The starting design was a 113-residue nanobody directed at the phosphatase-like domain-containing, beta-lactamase hydrolase-like protein of a Nitrospinota bacterium.

Target sequence: MEYFELAENLVFGRQPGRKDMQTLADQGIRTLVNVRMADEEEPELPPDAEREAAHELGMNFVHIPVNAANISDELSGEIHQKLSEARKDGPVYVH

Starting design: DVQLVESGGGLVQPGGSLRLSCAASESISSNDPNAWYRQGPGEQRELVAVITGNGFTLYADSVKGRFTISRDNAKNMVYLLMSNLRPEDTAVYYCNRGPPDPWGQGTQVTVSS

This is the structural model for those sequences.
Amino acid sequence: MEYFELAENLVFGRQPGRKDMQTLADQGIRTLVNVRMADEEEPELPPDAEREAAHELGMNFVHIPVNAANISDELSGEIHQKLSEARKDGPVYVH
Amino acid sequence: DVQLVESGGGLVQPGGSLRLSCAASESISSNDPNAWYRQGPGEQRELVAVITGNGFTLYADSVKGRFTISRDNAKNMVYLLMSNLRPEDTAVYYCNRGPPDPWGQGTQVTVSS
Repeated sequence: MEYFELAENLVFGRQPGRKDMQTLADQGIRTLVNVRMADEEEPELPPDAEREAAHELGMNFVHIPVNAANISDELSGEIHQKLSEARKDGPVYVH
Repeated sequence: DVQLVESGGGLVQPGGSLRLSCAASESISSNDPNAWYRQGPGEQRELVAVITGNGFTLYADSVKGRFTISRDNAKNMVYLLMSNLRPEDTAVYYCNRGPPDPWGQGTQVTVSS
């Protein structure tokens, strides 16, 4: 799975599909962070399915949906704090 | 697969500013994330900034506080506003939605004292 480093233990890449989840786990990803809306049409994996796949593969999963209506300094700060906490456990993949 | 076209690069003095533009030839989903990357001489391409389809932004530590990514969905444009530029920011800058989209030719930014 191709991804790009933003900072230590923080990477960004495309939305993973089911096969991609295994690849991310093999690459050493410890936490998946999904900032997409739950009602997004035609996802690679719906958030509930992504959560189940992550747990089966021993990865943590965080879902913090963001859209134009709810983005704020407060939500952005919450996301950054969760990223900081998760990065202590190992590589975090954001999508 | 959509190739985006970068523009707005140039030669600038340290401390200066530039705004890069990223245009699609076709309409793209407002849900797609966009990112700016750069590749300096002899270096690998590195991610600089990300904007998600819904407006959340992330930045590499090396540019945080100096660069601002934004998008204008009505115009199908993504921008990178670069401020307080340093010689280390010299690179070819690319915008891309990520694999499997092809890379464009990029736009050269040269920061020279």

Residues are numbered sequentially along each chain, not by an antibody scheme. All structures, and every gain, loss or tie in binding, were computed rather than measured.

The binder lay against a largely hydrophobic surface. Its framework residues Y37, L47 and W103 covered target F4, while P33 (CDR1), L47 and V50 (CDR2) met target F12. Elsewhere in CDR2, N54 hydrogen-bonded to the backbone of target V66, F56 rested against target V66, S76, I79 and H80, and L58 touched target L6 and V94. In CDR3, P99 contacted target E2.

## Design 1: V50->I + F56->Y

Both mutations enlarged CDR2 side chains: V50, which lay on target F12, and F56, which lay against the target helix bearing I79 and H80. The variant appeared, by prediction, to bind less strongly than the starting design. It could not be placed reliably on the target. An extra methyl or hydroxyl may have crowded a close fit, but the two effects could not be separated.

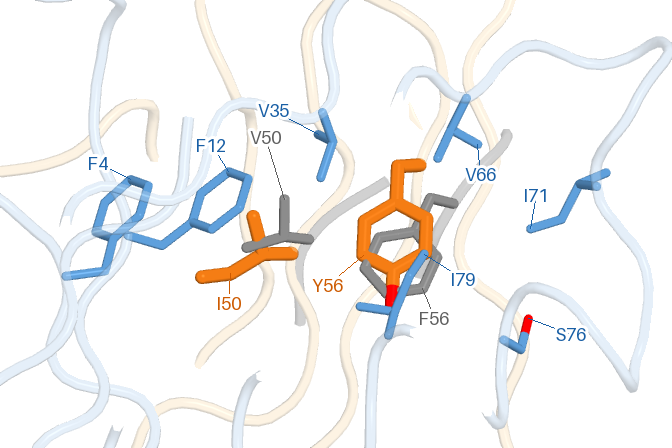
F56->Y and V50->I near target F12, V66 and I79, with old side chains in gray, new ones in orange and target residues in blue. Here and below, any dashes link polar atoms that lie close in one sampled model; the text follows the consensus of the predictions, so the two can differ.

## Design 2: N54->R + F56->I

Binder N54 had contacted target V66 and N67, beside the site occupied by F56. The paired mutations weakened predicted binding. No dependable complex emerged, so any explanation is tentative, but both a compact hydrogen-bonding group and a flat ring had been removed.

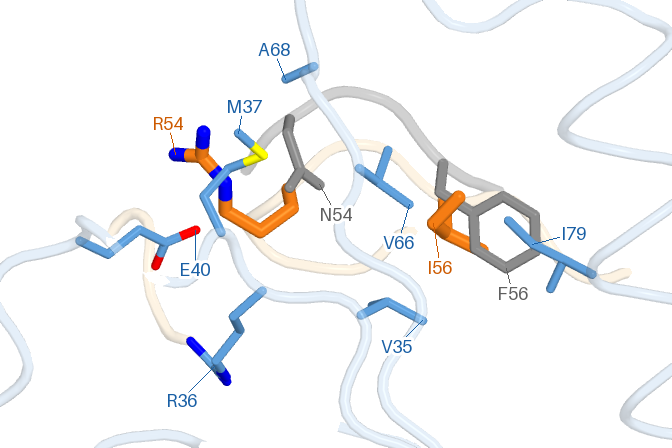
N54->R and F56->I near target M37, V66, A68 and I79.

## Design 3: F56->V + T57->I + Y59->D

Next to the well-packed F56, binder T57 and Y59 only grazed target H80 and L6, respectively. In this mutant, computed binding was diminished. V56 touched target V35, V66 and I79 but no longer S76 or H80, while I57 and D59 offered little contact. Valine was probably too small to span the site.

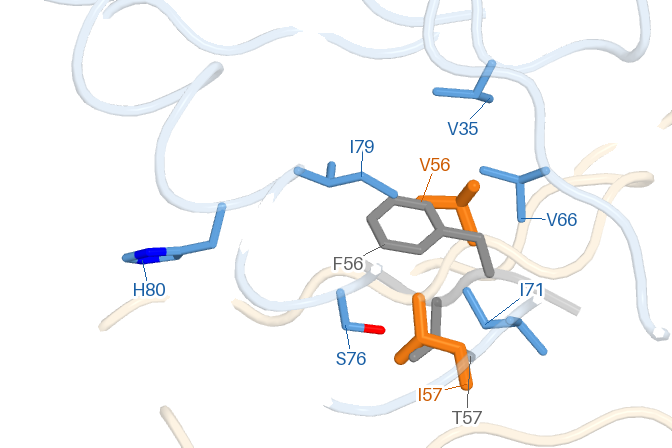
F56->V and T57->I near target V35, V66, I79 and H80.

## Design 4: T57->N + L58->F

Binder T57 had skimmed target H80, and L58 had rested on target L6 and V94. Predicted engagement of the target waned. N57 remained peripheral, whereas F58 kept the leucine's partners and added target L83. These contacts did not explain the decline.

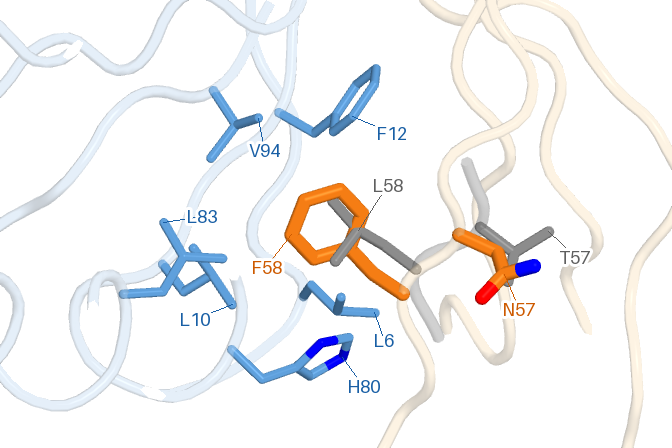
L58->F and T57->N near target L6, H80, L83 and V94.

## Design 5: P33->E + N54->M + Y59->V

Binder P33 had touched target F12, N54 had bonded to the target V66 backbone, and Y59 had brushed target L6. With these mutations, the starting design was predicted to be roughly matched, and it remained the best design so far. E33 stayed on F12 and formed a salt bridge with target R36, and binder D61 gained a backbone hydrogen bond to L6. M54 lost the bond to V66, so gains and losses may have cancelled.

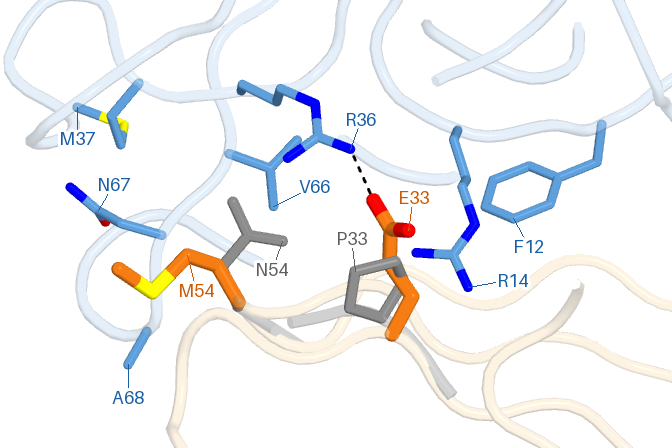
N54->M and P33->E near target F12, R36, V66 and N67.

## Design 6: V50->A + F56->N + L58->F

These mutations altered the hydrophobic side of CDR2, where V50 met target F12, F56 met target I79 and H80, and L58 met target L6. The modelled variant seemed to bind far less strongly than the starting design. Its position on the target was uncertain. Shrinking V50 while making position 56 polar plausibly removed too much nonpolar surface.

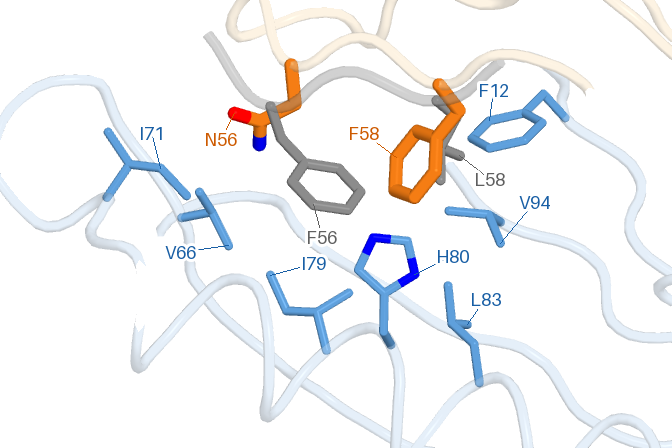
F56->N and L58->F near target F12, I79, H80 and L83.

## Design 7: L58->Y + Y59->M

Binder L58 had contacted target L6 and V94, with Y59 at the fringe of L6. The mutations left predicted binding about as it was and were not retained. Y58 reached target L6, L10, H80 and L83 and hydrogen-bonded to target R87. The site evidently had room for a ring, although binder N54 lost target N67 and W103 lost target F4, possibly offsetting the gain.

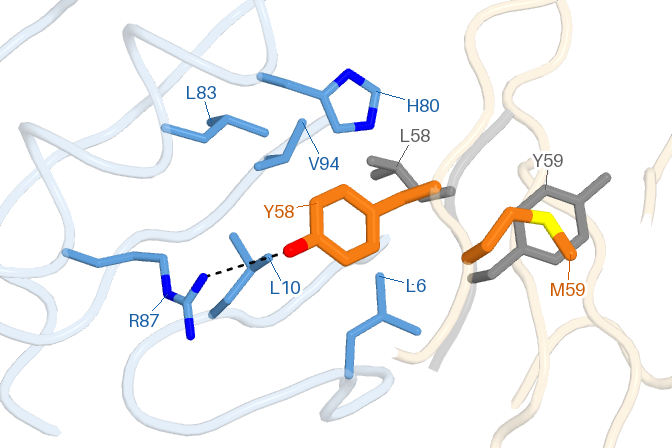
L58->Y and Y59->M near target L6, L10, L83 and R87.

## Design 8: N31->G + P33->N

In CDR1, N31 had made only glancing contact with target E40, and P33 had rested on target F12. The mutant showed enhanced predicted binding and became the best design so far. G31 brushed target R36, N33 stayed on F12, and binder D61 picked up target A7. Such modest changes did not account for the gain, though added loop flexibility may have helped.

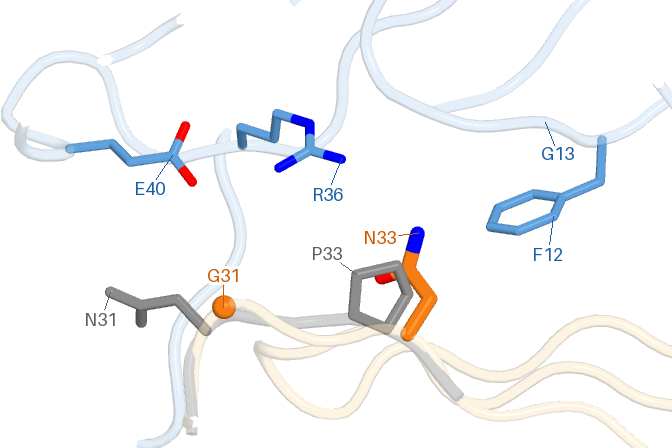
P33->N and N31->G near target F12, R36 and E40.

## Design 9: G31->H + N33->F

The same CDR1 positions changed again, with G31 just reaching target R36 and N33 lying on target F12. Computed engagement intensified, and both mutations were carried forward. H31 had no stable partner, but F33 contacted both F12 and target R14. Binder D32 formed a salt bridge with R36, and L58 reached F12. Fuller coverage of F12 and the new ion pair probably outweighed the approach of binder R97 to the like-charged R14.

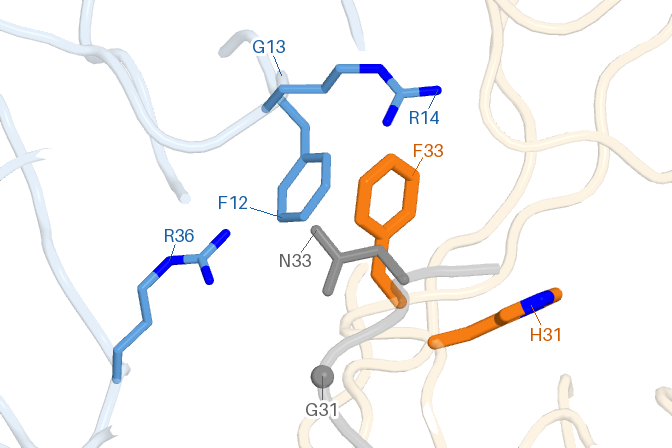
N33->F and G31->H near target F12, G13, R14 and R36.

## Design 10: D32->Y + R97->E

Binder D32 had paired with target R36, while R97 in CDR3 sat close to target R14. Against this variant, design 9 was predicted to remain the better binder. Y32 touched R36 without a salt bridge, E97 found no lasting partner, and binder P100 left R14. Reversing the charge at position 97 thus created no ion pair to replace the one lost.

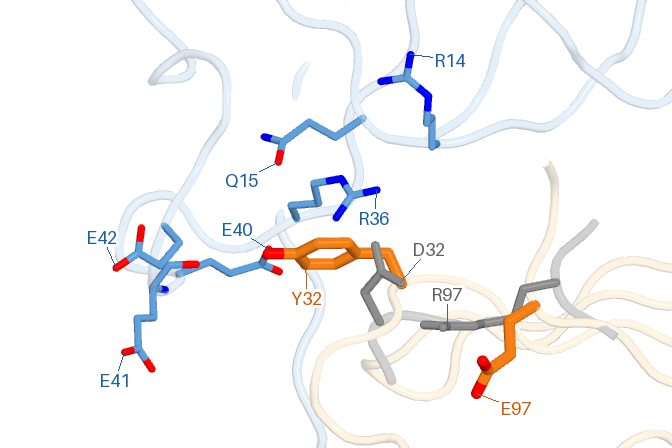
D32->Y and R97->E near target R14, R36 and E40.

## Design 11: N54->V + R97->Q

These mutations replaced binder N54, bonded to the target V66 backbone, and R97, near target R14. The variant seemed to bind less strongly than the best design so far in the prediction. V54 still touched target V66 and N67 but lost the hydrogen bond. Q97 made a backbone-mediated bond with R14, while binder P100 lost that residue. Relieving the charge repulsion apparently did not make up for these losses.

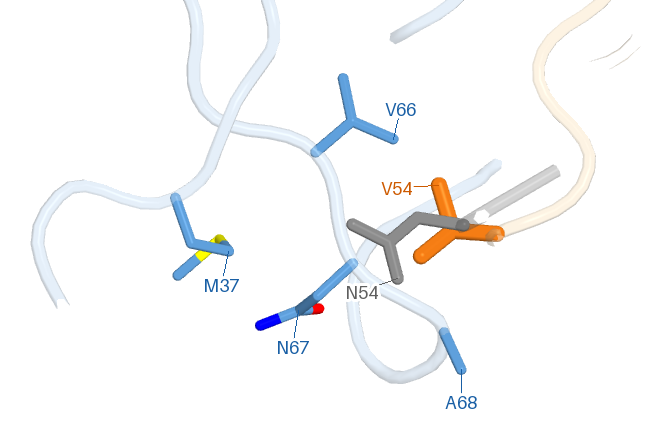
N54->V near target M37, V66, N67 and A68.

## Design 12: N54->Y + L58->F + R97->S

Binder N54 had bonded to target V66, L58 had covered target L6, F12 and V94, and R97 had neighbored target R14. Together, the mutations greatly weakened predicted binding. F58 added target L83, but Y54 lacked the hydrogen bond and S97 made no persistent contact. Binder G98 and D101 also lost their polar links to R14. R97 may therefore have helped hold CDR3 in place despite its charge.

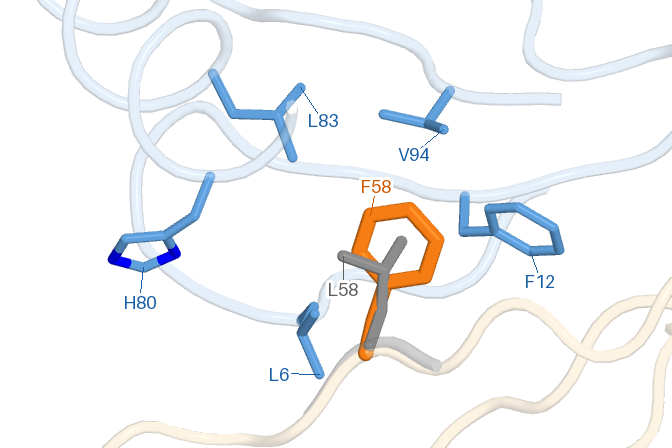
L58->F near target L6, F12, L83 and V94.

## Design 13: V50->L + P99->Q

Binder V50 had lain on target F12, and P99 had contacted target E2 and F4, with a backbone hydrogen bond to target R14. Computed binding of the mutant was sharply diminished. L50 added target L6, but Q99 disengaged, binder F33 lost R14 and F56 lost target H80. The proline may have shaped CDR3 for contact, and the larger leucine may have displaced its neighbors.

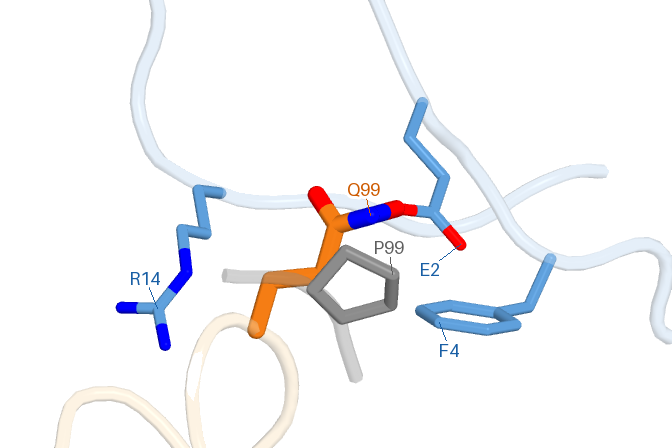
P99->Q near target E2, F4 and R14.

## Design 14: F33->V + F56->Q + P100->H

Each CDR carried a mutation. F33 had touched target F12 and R14, F56 target V35, I79 and H80, and P100 target R14. Predicted engagement fell steeply. No trustworthy binding mode was obtained, and although a polar residue at position 56 was again a likely liability, its share could not be isolated.

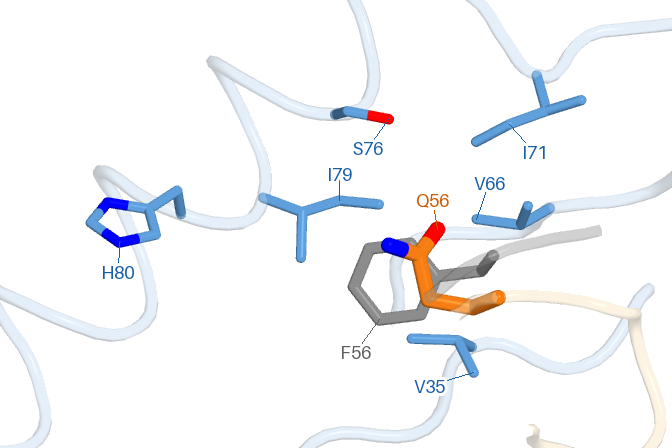
F56->Q near target V35, V66, I79 and H80.

## Design 15: N54->M + L58->N

Binder N54 had bonded to the target V66 backbone, and L58 had sat among target L6, F12 and V94. The best design so far was predicted to remain the stronger binder. M54 lost the hydrogen bond, N58 exchanged V94 for target H80, and the salt bridge from binder D32 to target R36 disappeared. Because M54 had been tolerated in design 5, the polar amide in a hydrophobic site was the likelier cause.

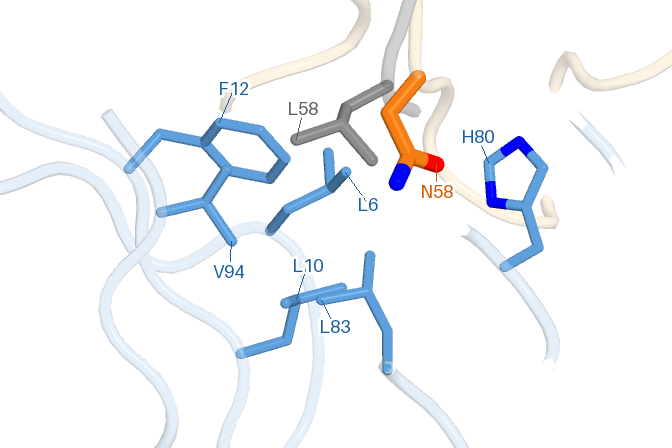
L58->N near target L6, F12, H80 and V94.

## Design 16: F33->G + L58->N

Both original side chains had covered target F12, with F33 also reaching target R14 and L58 target L6 and V94. The modelled variant appeared to bind less strongly than the best design so far. G33 made no sustained contact, N58 again traded V94 for target H80, and binder D32 lost its salt bridge. Binder F56 reached F12, but probably could not replace the nonpolar surface removed around it.

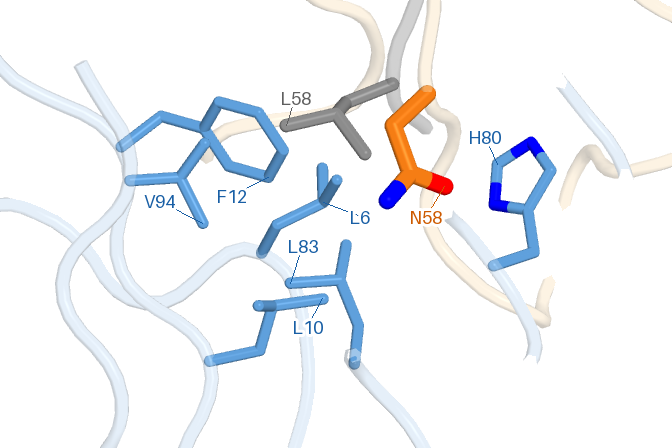
L58->N near target L6, F12, H80 and L83.

## Design 17: D32->E + V50->M + Y59->F

Binder D32 had paired with target R36, V50 had touched target F12, and Y59 had grazed target L6. The mutations markedly weakened predicted binding. E32 kept the charge but lost the salt bridge, and F59 stayed peripheral. M50 remained on F12, while binder L58 lost F12 and F56 lost target H80. The longer side chains at positions 32 and 50 may have fitted the local spacing poorly.

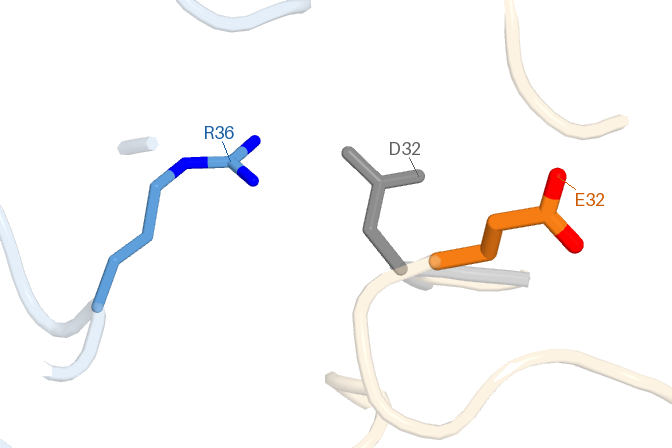
D32->E beside target R36.

## Design 18: F56->H + P100->I

Binder F56 had occupied the site formed by target V35, I79 and H80, and P100 had rested on target R14. This mutant's computed binding was diminished. The nanobody adopted a different orientation, with H56 on target Y3 and I100 against target R14, P16, D20, L24 and Y93. The smaller, more polar ring may have been unable to anchor CDR2 at its former site.

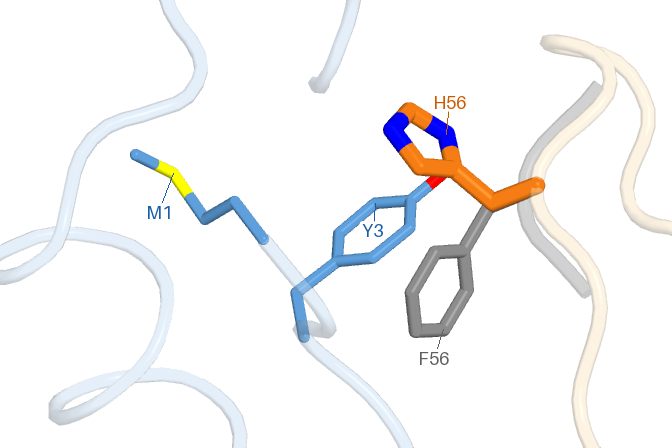
F56->H near target M1 and Y3, with the previous binder superimposed on the new pose.

## Design 19: F33->N + L58->F + G98->F

Binder F33 had contacted target F12 and R14, L58 had contacted target L6, F12 and V94, and G98 had made a backbone hydrogen bond with R14. Predicted engagement intensified greatly, and all three mutations were retained. The binder shifted, placing F98 on target F4, F12 and G13, and F58 on target F12, H80 and L83. N33 only skimmed target V35 and H95. Binder H31 gained target M37 and E40, while D32 lost its salt bridge.

F98 may have taken over the coverage of F12, with the smaller N33 making room. F58 had appeared earlier only in designs with weaker predicted binding, so any benefit from it probably depended on this arrangement. No mutation could be credited alone.

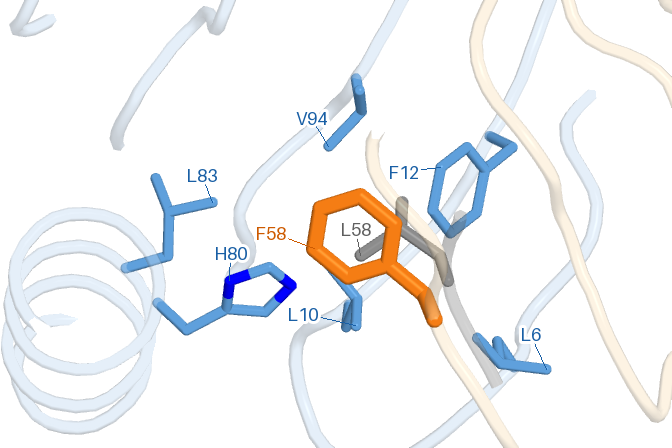
L58->F near target L6, F12, H80 and L83.

## The resulting design

Design 19 was the best overall, with a confidently modelled interface and far stronger predicted binding than the starting design. Its net mutations were N31->H + P33->N + L58->F + G98->F.

Final sequence: DVQLVESGGGLVQPGGSLRLSCAASESISSHDNNAWYRQGPGEQRELVAVITGNGFTFYADSVKGRFTISRDNAKNMVYLLMSNLRPEDTAVYYCNRFPPDPWGQGTQVTVSS

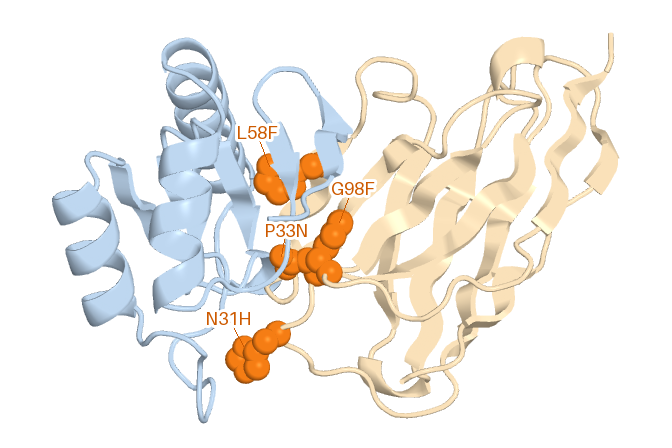
The final complex, with the target in pale blue, the binder in pale orange and side chains that differ from the start as orange spheres.

The predictions favored broad hydrophobic coverage of the target's strand residues F4, L6 and F12 and its helix residues I79, H80 and L83. Binder Y37, L47, V50, F58 and F98 supplied much of it, and F56 lay against target I64, A68, I71, I79 and H80. Every design that replaced F56 or V50 had weaker predicted binding, although always alongside other mutations. Position 58 suited a large hydrophobic residue, with the preferred shape depending on its surroundings. An aromatic ring reaching target F12, from position 33 or 98, accompanied the later gains.

Around this core, the predictions favored N54, whose final hydrogen bonds reached the backbone of target V35, I64, V66 and A68. They also favored H31 against target M37, D39 and E40, and the CDR3 prolines P99 and P100 against target R14 and F4. The salt bridge to target R36 was dispensable in the final arrangement. The changes to avoid, on these predictions, were smaller or more polar residues at position 56, asparagine at position 58, resizing V50, and replacing R97 merely because it lay near a positive charge on the target.